# Fitting a nanobody to a strand and helix of adenosylcobinamide kinase

The surface this nanobody covers on Aerococcus adenosylcobinamide kinase consists of a largely hydrophobic strand near the end of the chain, one face of a neighbouring helix, and their adjoining loops.

Target sequence: MGKIILISGAAKSGKTQLAEEMALASSAKRLCYIATQANQHTDQEMQRRILAHQAKRSERFDTVERFKDLPGWIASQSYDGYLLDCVTLWLTNLFFAYLEKQGTAAEAFDQKIANLKAEEIRAISDYFQQEVADLLLAAQETSASLWLVTNETGWGVTPPSQLGRLFVDFYGQVNQQLAAASDEVYLAIMGLKNR

Starting nanobody: DVQLVESGGGLVQPGGSLRLSCAASGFTVSSYEMSWFRQAPGKEREFIGAILPGPNFQYYAVSEKGRFTISRDNSKNTLYLQMNSLRPEDTAVYYCAAAEKFPYTGSAGAWDYWGQGTLVTVSS

Backbone model:
Amino acid sequence: MGKIILISGAAKSGKTQLAEEMALASSAKRLCYIATQANQHTDQEMQRRILAHQAKRSERFDTVERFKDLPGWIASQSYDGYLLDCVTLWLTNLFFAYLEKQGTAAEAFDQKIANLKAEEIRAISDYFQQEVADLLLAAQETSASLWLVTNETGWGVTPPSQLGRLFVDFYGQVNQQLAAASDEVYLAIMGLKNR
Amino acid sequence: DVQLVESGGGLVQPGGSLRLSCAASGFTVSSYEMSWFRQAPGKEREFIGAILPGPNFQYYAVSEKGRFTISRDNSKNTLYLQMNSLRPEDTAVYYCAAAEKFPYTGSAGAWDYWGQGTLVTVSS
Repeated sequence: MGKIILISGAAKSGKTQLAEEMALASSAKRLCYIATQANQHTDQEMQRRILAHQAKRSERFDTVERFKDLPGWIASQSYDGYLLDCVTLWLTNLFFAYLEKQGTAAEAFDQKIANLKAEEIRAISDYFQQEVADLLLAAQETSASLWLVTNETGWGVTPPSQLGRLFVDFYGQVNQQLAAASDEVYLAIMGLKNR
Repeated sequence: DVQLVESGGGLVQPGGSLRLSCAASGFTVSSYEMSWFRQAPGKEREFIGAILPGPNFQYYAVSEKGRFTISRDNSKNTLYLQMNSLRPEDTAVYYCAAAEKFPYTGSAGAWDYWGQGTLVTVSS
């Protein structure tokens, strides 16, 4: 029976490295690292970043880049465990894909976000909670473990104020859902040697 | 023979601080993954946090919210748990644990060696 493990931490906390070591120390033999970044695979810079990730990872991990339909994809796979890096970016990419599907052009995202009605915000929240529930179910049905990496703050150094405020609420709700469903919940802290 | 002996427990008021020690013998604390657990009456043993040797990498149960800090002193072969902002809910027997193969988990069954525990009571 697989386990759901949630690892939280700030930037440079070592949370991804911790999640990788936890997965490698587990009984899971075939592992998949899921990078949830939005696509620029034809970009030469992005290609070099992908290769650098693969060079750092143990040979027990396959690497995929995917954020869409993760529950369905996981249900079709046979890995013993998945490392999702990261939940924050996964949800961020789903959010923008949701707006595009509703007809909002990318250059209009800031305007749309500023004008979201309460019922639209609720619908997006329900969508996120369902995606998370489906992800957890897919892992359970395939008997796979999940190592879920998430940020404490959710966003980078300087998010847009409207988007940042909105995502604090969505992210908080998802983090509560994940913490409640996880078998183990950890906070990663990287200690500095005497400086 | 591997032995772990906790000390420093006692009675402390809410909001207070306490530092627990775990003296190790039979191995070097810098070579094992080490951890702290606690067990309140009638409850299962609960993970607090762990520290790895080399890179001084640590991880904690999220419920502690940064109130507790693990450290070690290699010259004294001793592991410490600094507990701040103590609450009545922190009343428990506190245990240190060690494992040679580096468990990377808060699951109690993965840890090889355990101390006898030290009692911490948080009460007015």

All structures and binding effects here are computed predictions, not measurements. Numbering is sequential along each chain and follows no antibody scheme.

At the start, binder Asn56, Gln58, Tyr60 and Val62 make backbone hydrogen bonds with target Gly191, Ile189, Leu187 and Val185, respectively. Binder Phe57 and Tyr59 in CDR2 bridge the strand and helix, while CDR3 reaches both through Tyr104, Thr105 and Gly106. Each round modifies the incumbent, the best design so far, and is judged against it.

## CDR2 along the strand, CDR3 on the helix

Round 1 changes Gln58 to Phe, and honestly, the prediction looks like a wash. This CDR2 residue keeps its backbone hydrogen bond to target Ile189, and the ring adds packing against target Gly191. That extra contact brings no evident benefit, so Gln58 stays.

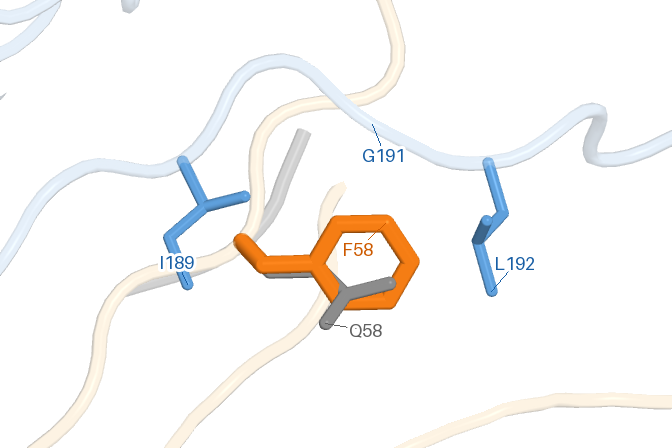
Gln58 to Phe near target Ile189, Gly191 and Leu192, with the old side chain gray, the new one orange and target residues blue. Only one of the repeated predictions is pictured each time, with dashes for its possible hydrogen bonds; the description keeps to bonds found in a majority of the models.

Round 2 takes Tyr104 to Phe, and its status is predicted affinity far below the incumbent's. The tyrosine lies across target Leu18, Glu21, Met22 and Ala25 on the helix. Phenylalanine lacks only the hydroxyl, yet the variant cannot be placed reliably. The hydroxyl may matter, though these packing contacts don't show why.

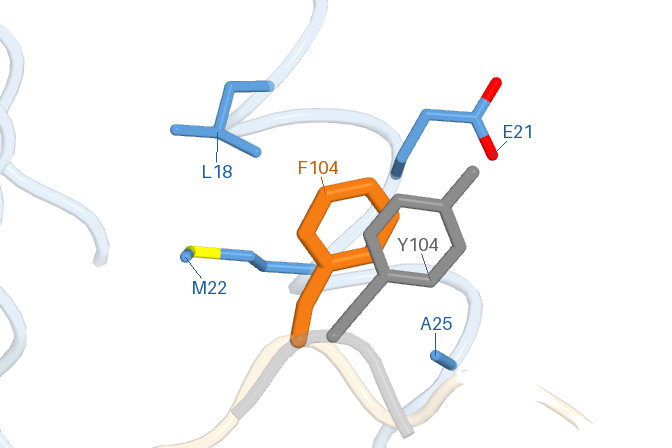
Tyr104 to Phe, overlaid on the earlier design's pose beside target Leu18, Glu21, Met22 and Ala25.

Relative to the incumbent, Tyr104 to His in round 3 is predicted to strongly disfavor complex formation. Again there is no trustworthy bound structure. Histidine offers a ring and hydrogen-bonding groups, but being shorter and more polar, it may cover this helix face poorly. Tyr104 stays.

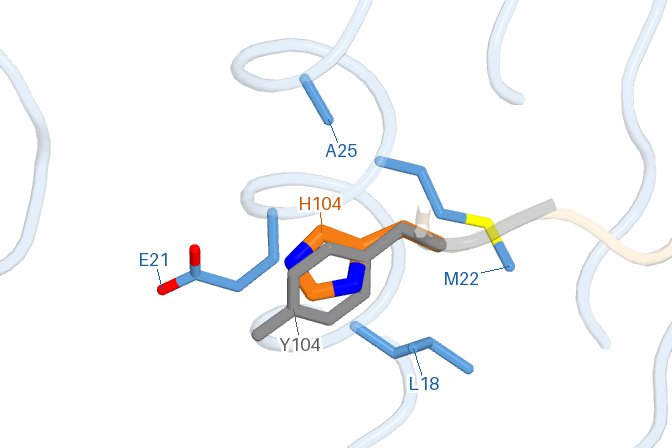
Tyr104 to His beside target Leu18, Glu21, Met22 and Ala25.

In round 4, the predicted affinity conferred by Phe57 to Leu exceeds the incumbent's. The phenylalanine rests against target Gly14, Leu18, Ile189 and Met190, and leucine keeps these neighbours except for trading Ile189 for Gln17. A branched, flexible hydrophobe probably fits between helix and strand more comfortably than a flat ring. Leu57 is carried forward.

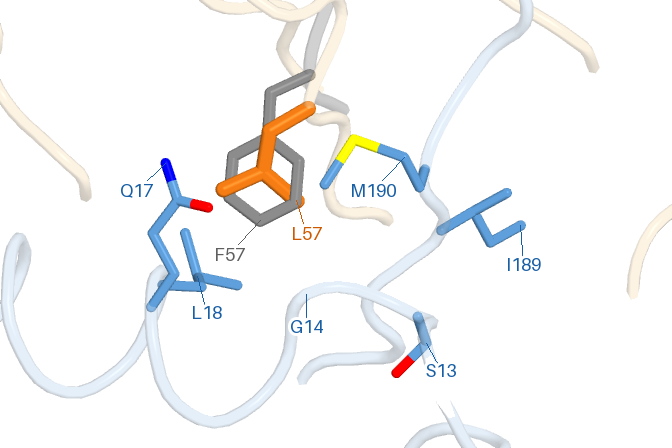
Phe57 to Leu among target Gly14, Gln17, Leu18, Ile189 and Met190.

## The two ends of the strand

When Asn56 to Trp is applied in round 5, binding is expected to persist about unchanged. Both residues touch target Gly191 and bond to it backbone to backbone. Tryptophan replaces asparagine's hydrogen bond to the target Leu192 backbone with packing on that residue, while binder Leu57 loses touch with target Gln17. The gains and losses may cancel, and Asn56 stays.

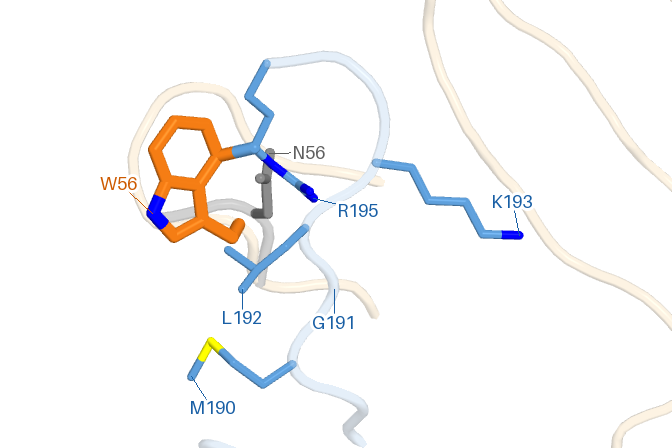
Asn56 to Trp near target Met190, Gly191, Leu192 and Lys193.

The predicted outcome of round 6, Gly106 to Phe, is a large loss of binding. This CDR3 glycine hydrogen-bonds through its backbone to target Tyr186, toward the strand's other end. The variant has no dependable placement, but such a close backbone approach plausibly leaves no room for a ring.

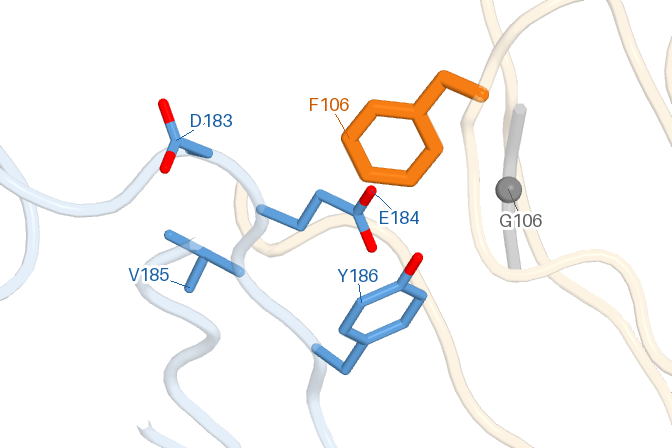
Gly106 to Phe beside target Asp183, Glu184, Val185 and Tyr186.

Round 7 changes Gly106 to Leu, which honestly looks like a big step backward in predicted binding. How this variant would sit near target Tyr186 is also uncertain. With aromatic and aliphatic replacements both faring badly, I suspect the loop needs glycine's small size or its unusual backbone freedom. Gly106 stays.

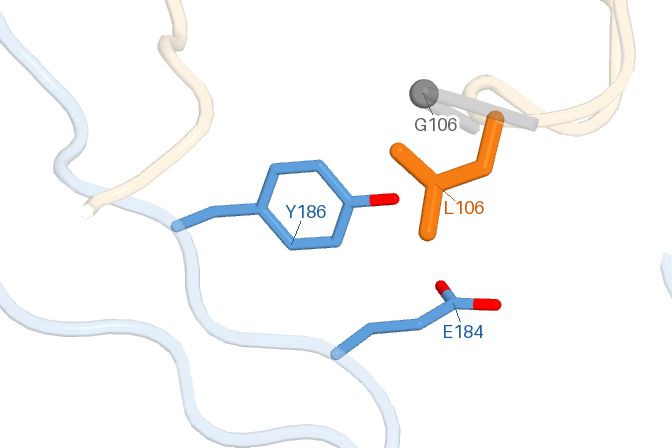
Gly106 to Leu beside target Glu184 and Tyr186.

Round 8 takes Gln58 to His, and its status is predicted affinity retained. The backbone bond to target Ile189 holds, and histidine leans on target Gly191. Nearby, binder Asn56 gains a hydrogen bond to that glycine's backbone, while binder Leu57 loses its contact with target Gln17. With no clear net benefit, the incumbent stands.

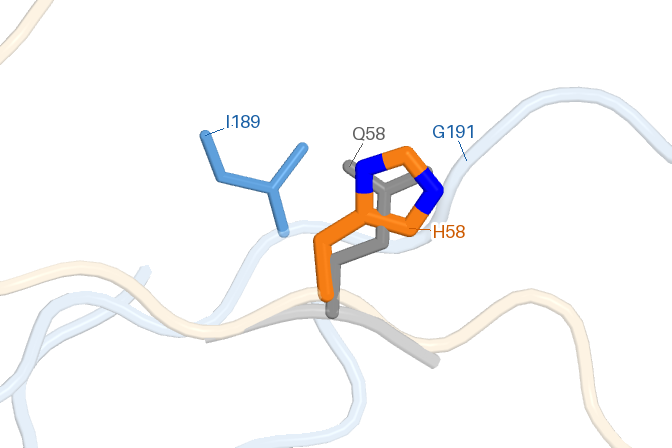
Gln58 to His next to target Ile189 and Gly191.

Round 9 pairs Asn56 to Asp with Leu57 to Gln, and relative to the incumbent, this is predicted to strongly disfavor complex formation. No credible bound arrangement emerges. Aspartate would put a charge where asparagine bonds to the target Leu192 backbone, and glutamine would put a polar amide against target Leu18 and Met190. Either could hurt, and the pair cannot separate them.

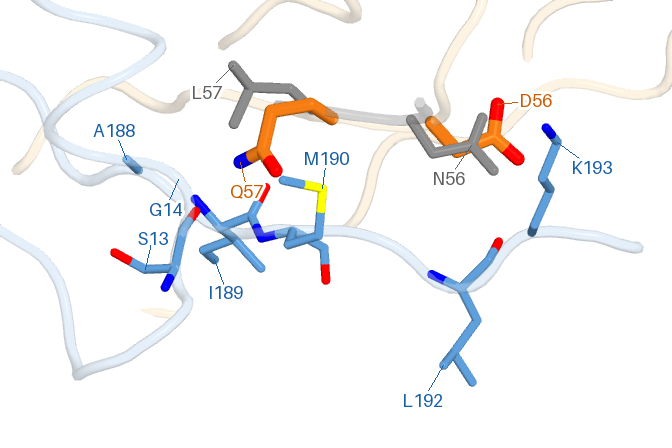
Asn56 to Asp and Leu57 to Gln, overlaid on the earlier design's pose near target Gly14, Ile189, Met190 and Leu192.

In round 10, the computed affinity conferred by Thr105 to Asn trails the incumbent's. Here the CDR3 threonine only grazes target Glu184 and Tyr186, and asparagine keeps just the light touch on Tyr186. Such faint contacts explain little, though threonine's branched side chain may help shape the loop. Thr105 stays.

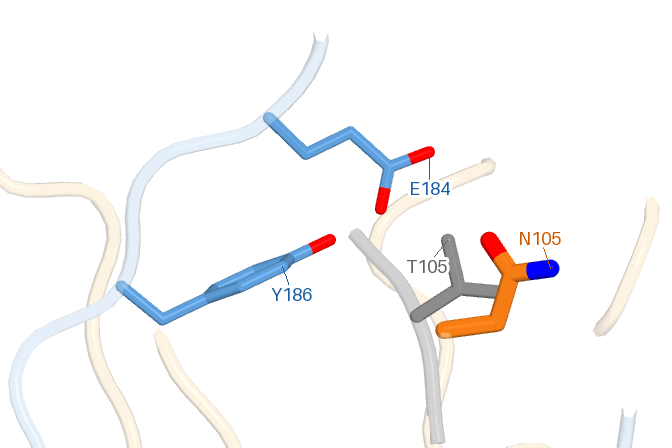
Thr105 to Asn near target Glu184 and Tyr186.

## The helix face and the CDR2 edge

When Tyr104 to Phe is applied in round 11, now alongside Leu57, binding is expected to weaken sharply. The incumbent's tyrosine covers target Glu21, Met22 and Ala25, whereas the variant again cannot be positioned with confidence. The preference for tyrosine thus holds with either residue at binder position 57.

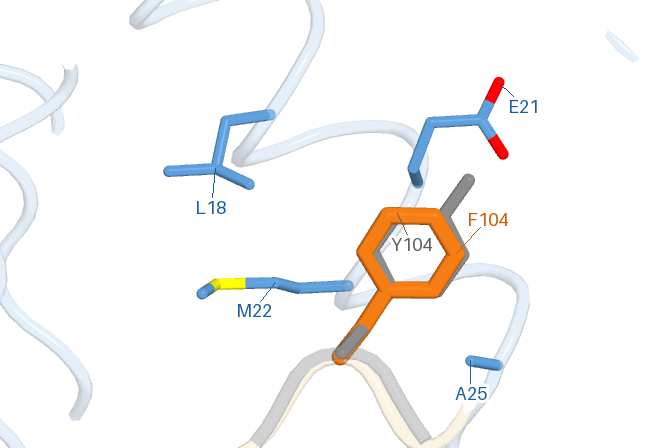
Tyr104 to Phe beside target Leu18, Glu21, Met22 and Ala25.

The modelled outcome of round 12, Gln58 to Tyr, is no real change in binding. Like phenylalanine and histidine, tyrosine preserves the backbone bond to target Ile189 and adds contact with target Gly191. This position seems to work mainly through its backbone, as often happens where strands pair. Gln58 stays.

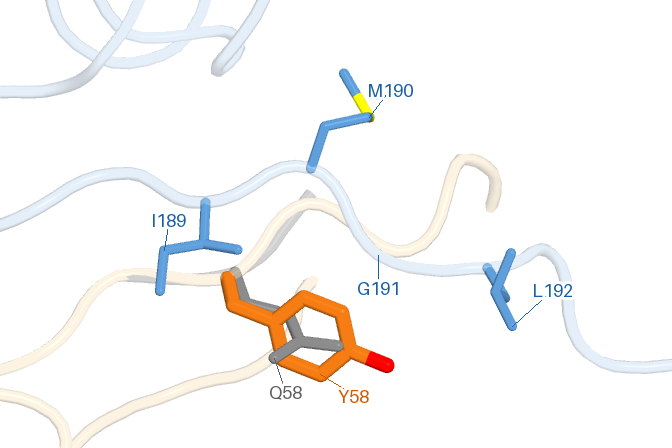
Gln58 to Tyr alongside target Ile189, Met190, Gly191 and Leu192.

Round 13 changes Phe102 to Pro, and honestly, the prediction looks like an improvement. Both residues merely brush target Ala25, so direct contacts don't account for it. Proline restricts the backbone and might hold CDR3 nearer its bound shape, but that is an inference. Pro102 joins Leu57 in the incumbent.

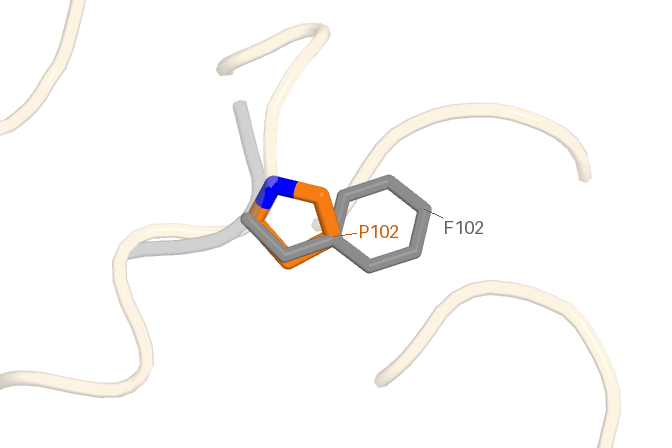
Phe102 to Pro, with no target residue near enough to be drawn.

Round 14 combines Asn56 to Phe with Leu57 to Val, and its status is diminished predicted affinity. Phe56 keeps the backbone bond to target Gly191 but loses the packing there and the hydrogen bond to target Leu192. The shorter Val57 reaches only target Met190, giving up Gly14, Gln17 and Leu18. The incumbent's hydrogen bond from binder Tyr104 to target Glu21 also disappears. The sparser interface probably explains the drop, though neither substitution can be blamed alone, and neither is kept.

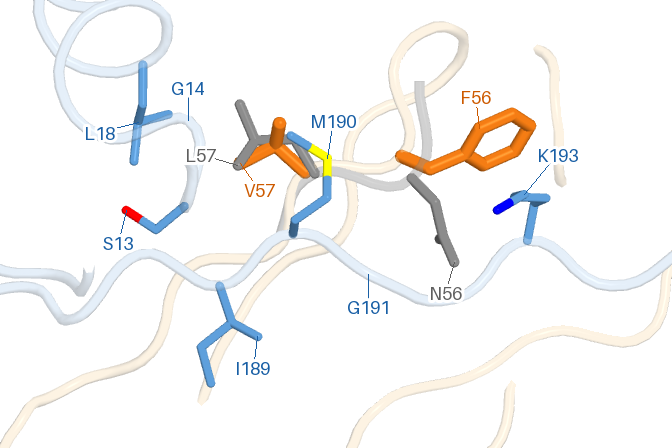
Asn56 to Phe and Leu57 to Val among target Gly14, Leu18, Met190 and Gly191.

Round 15 pairs Leu52 to Val with Pro55 to Asn, and relative to the incumbent, this is predicted to favor complex formation. Both CDR2 sites are peripheral: Val52 gives up leucine's glancing contact with target Leu18, and Asn55, like proline, only skims target Gln17. Elsewhere, the backbone of binder framework residue Arg72 gains a hydrogen bond to target Asn194, and binder Tyr104 picks up target Leu18 while losing its hydrogen bond to Glu21. This suggests a subtle reseating of the nanobody. The substitutions share the credit and are both carried forward.

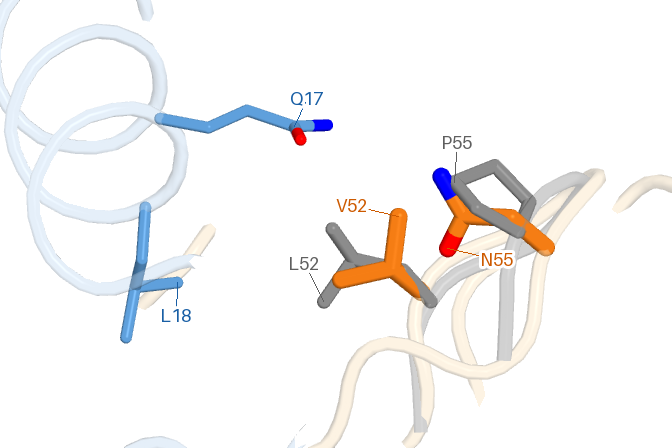
Leu52 to Val and Pro55 to Asn near target Gln17 and Leu18.

In round 16, the predicted affinity conferred by Tyr104 to Ile trails the incumbent's. Isoleucine still meets target Glu21, Met22 and Ala25 but misses Leu18. The hydrogen bonds from binder Arg72 to target Asn194 and from binder Thr105 to target Glu184 are lost too. Isoleucine also lacks a hydroxyl yet suffers less than phenylalanine, albeit in a different background, so that group is probably only part of the story. Tyr104 stays.

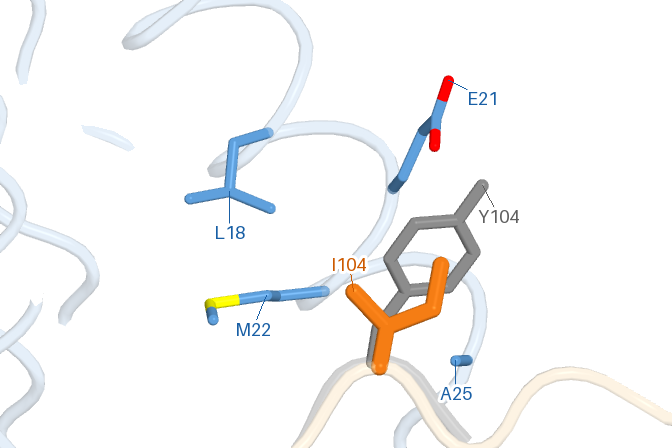
Tyr104 to Ile beside target Leu18, Glu21, Met22 and Ala25.

## The interface as a whole

The best design is the one from round 15, carrying Leu52 to Val, Pro55 to Asn, Phe57 to Leu and Phe102 to Pro. It ranks far above the start in predicted binding, and its interface is modelled with confidence.

Final nanobody: DVQLVESGGGLVQPGGSLRLSCAASGFTVSSYEMSWFRQAPGKEREFIGAIVPGNNLQYYAVSEKGRFTISRDNSKNTLYLQMNSLRPEDTAVYYCAAAEKPPYTGSAGAWDYWGQGTLVTVSS

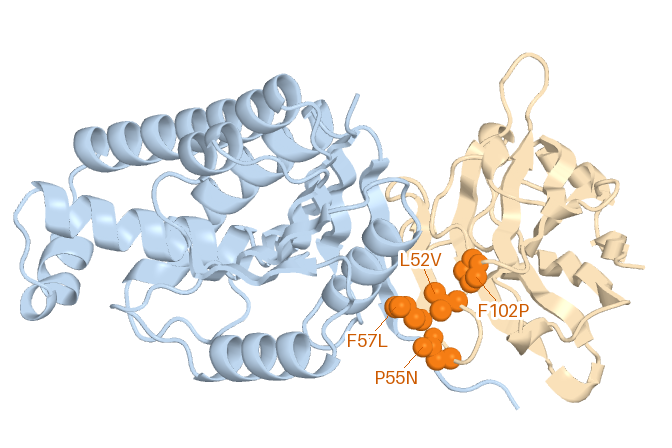
The whole final complex, with the target pale blue, the binder pale orange and side chains that differ from the start as orange spheres.

The predictions favor a binder that pairs its backbone with the target strand and adjoining loop through positions 56, 58 and 60. Larger rings bring no gain at 58, and neither does tryptophan at 56. Between strand and helix, leucine is preferred over phenylalanine at binder position 57. Binder Phe47, Tyr59 and Val62 supply further packing, though no round varies them.

In CDR3, the predictions favor tyrosine at 104 across the helix, threonine at 105 by target Glu184, and glycine at 106 against target Tyr186. At the margins, they favor binder Pro102 and the Val52 and Asn55 pair, possibly for loop shape. They argue against bulk at 106, against phenylalanine, histidine or isoleucine at 104, and against asparagine at 105. A polar or shorter residue at 57 also looks risky, although that evidence comes only from variants that change position 56 as well.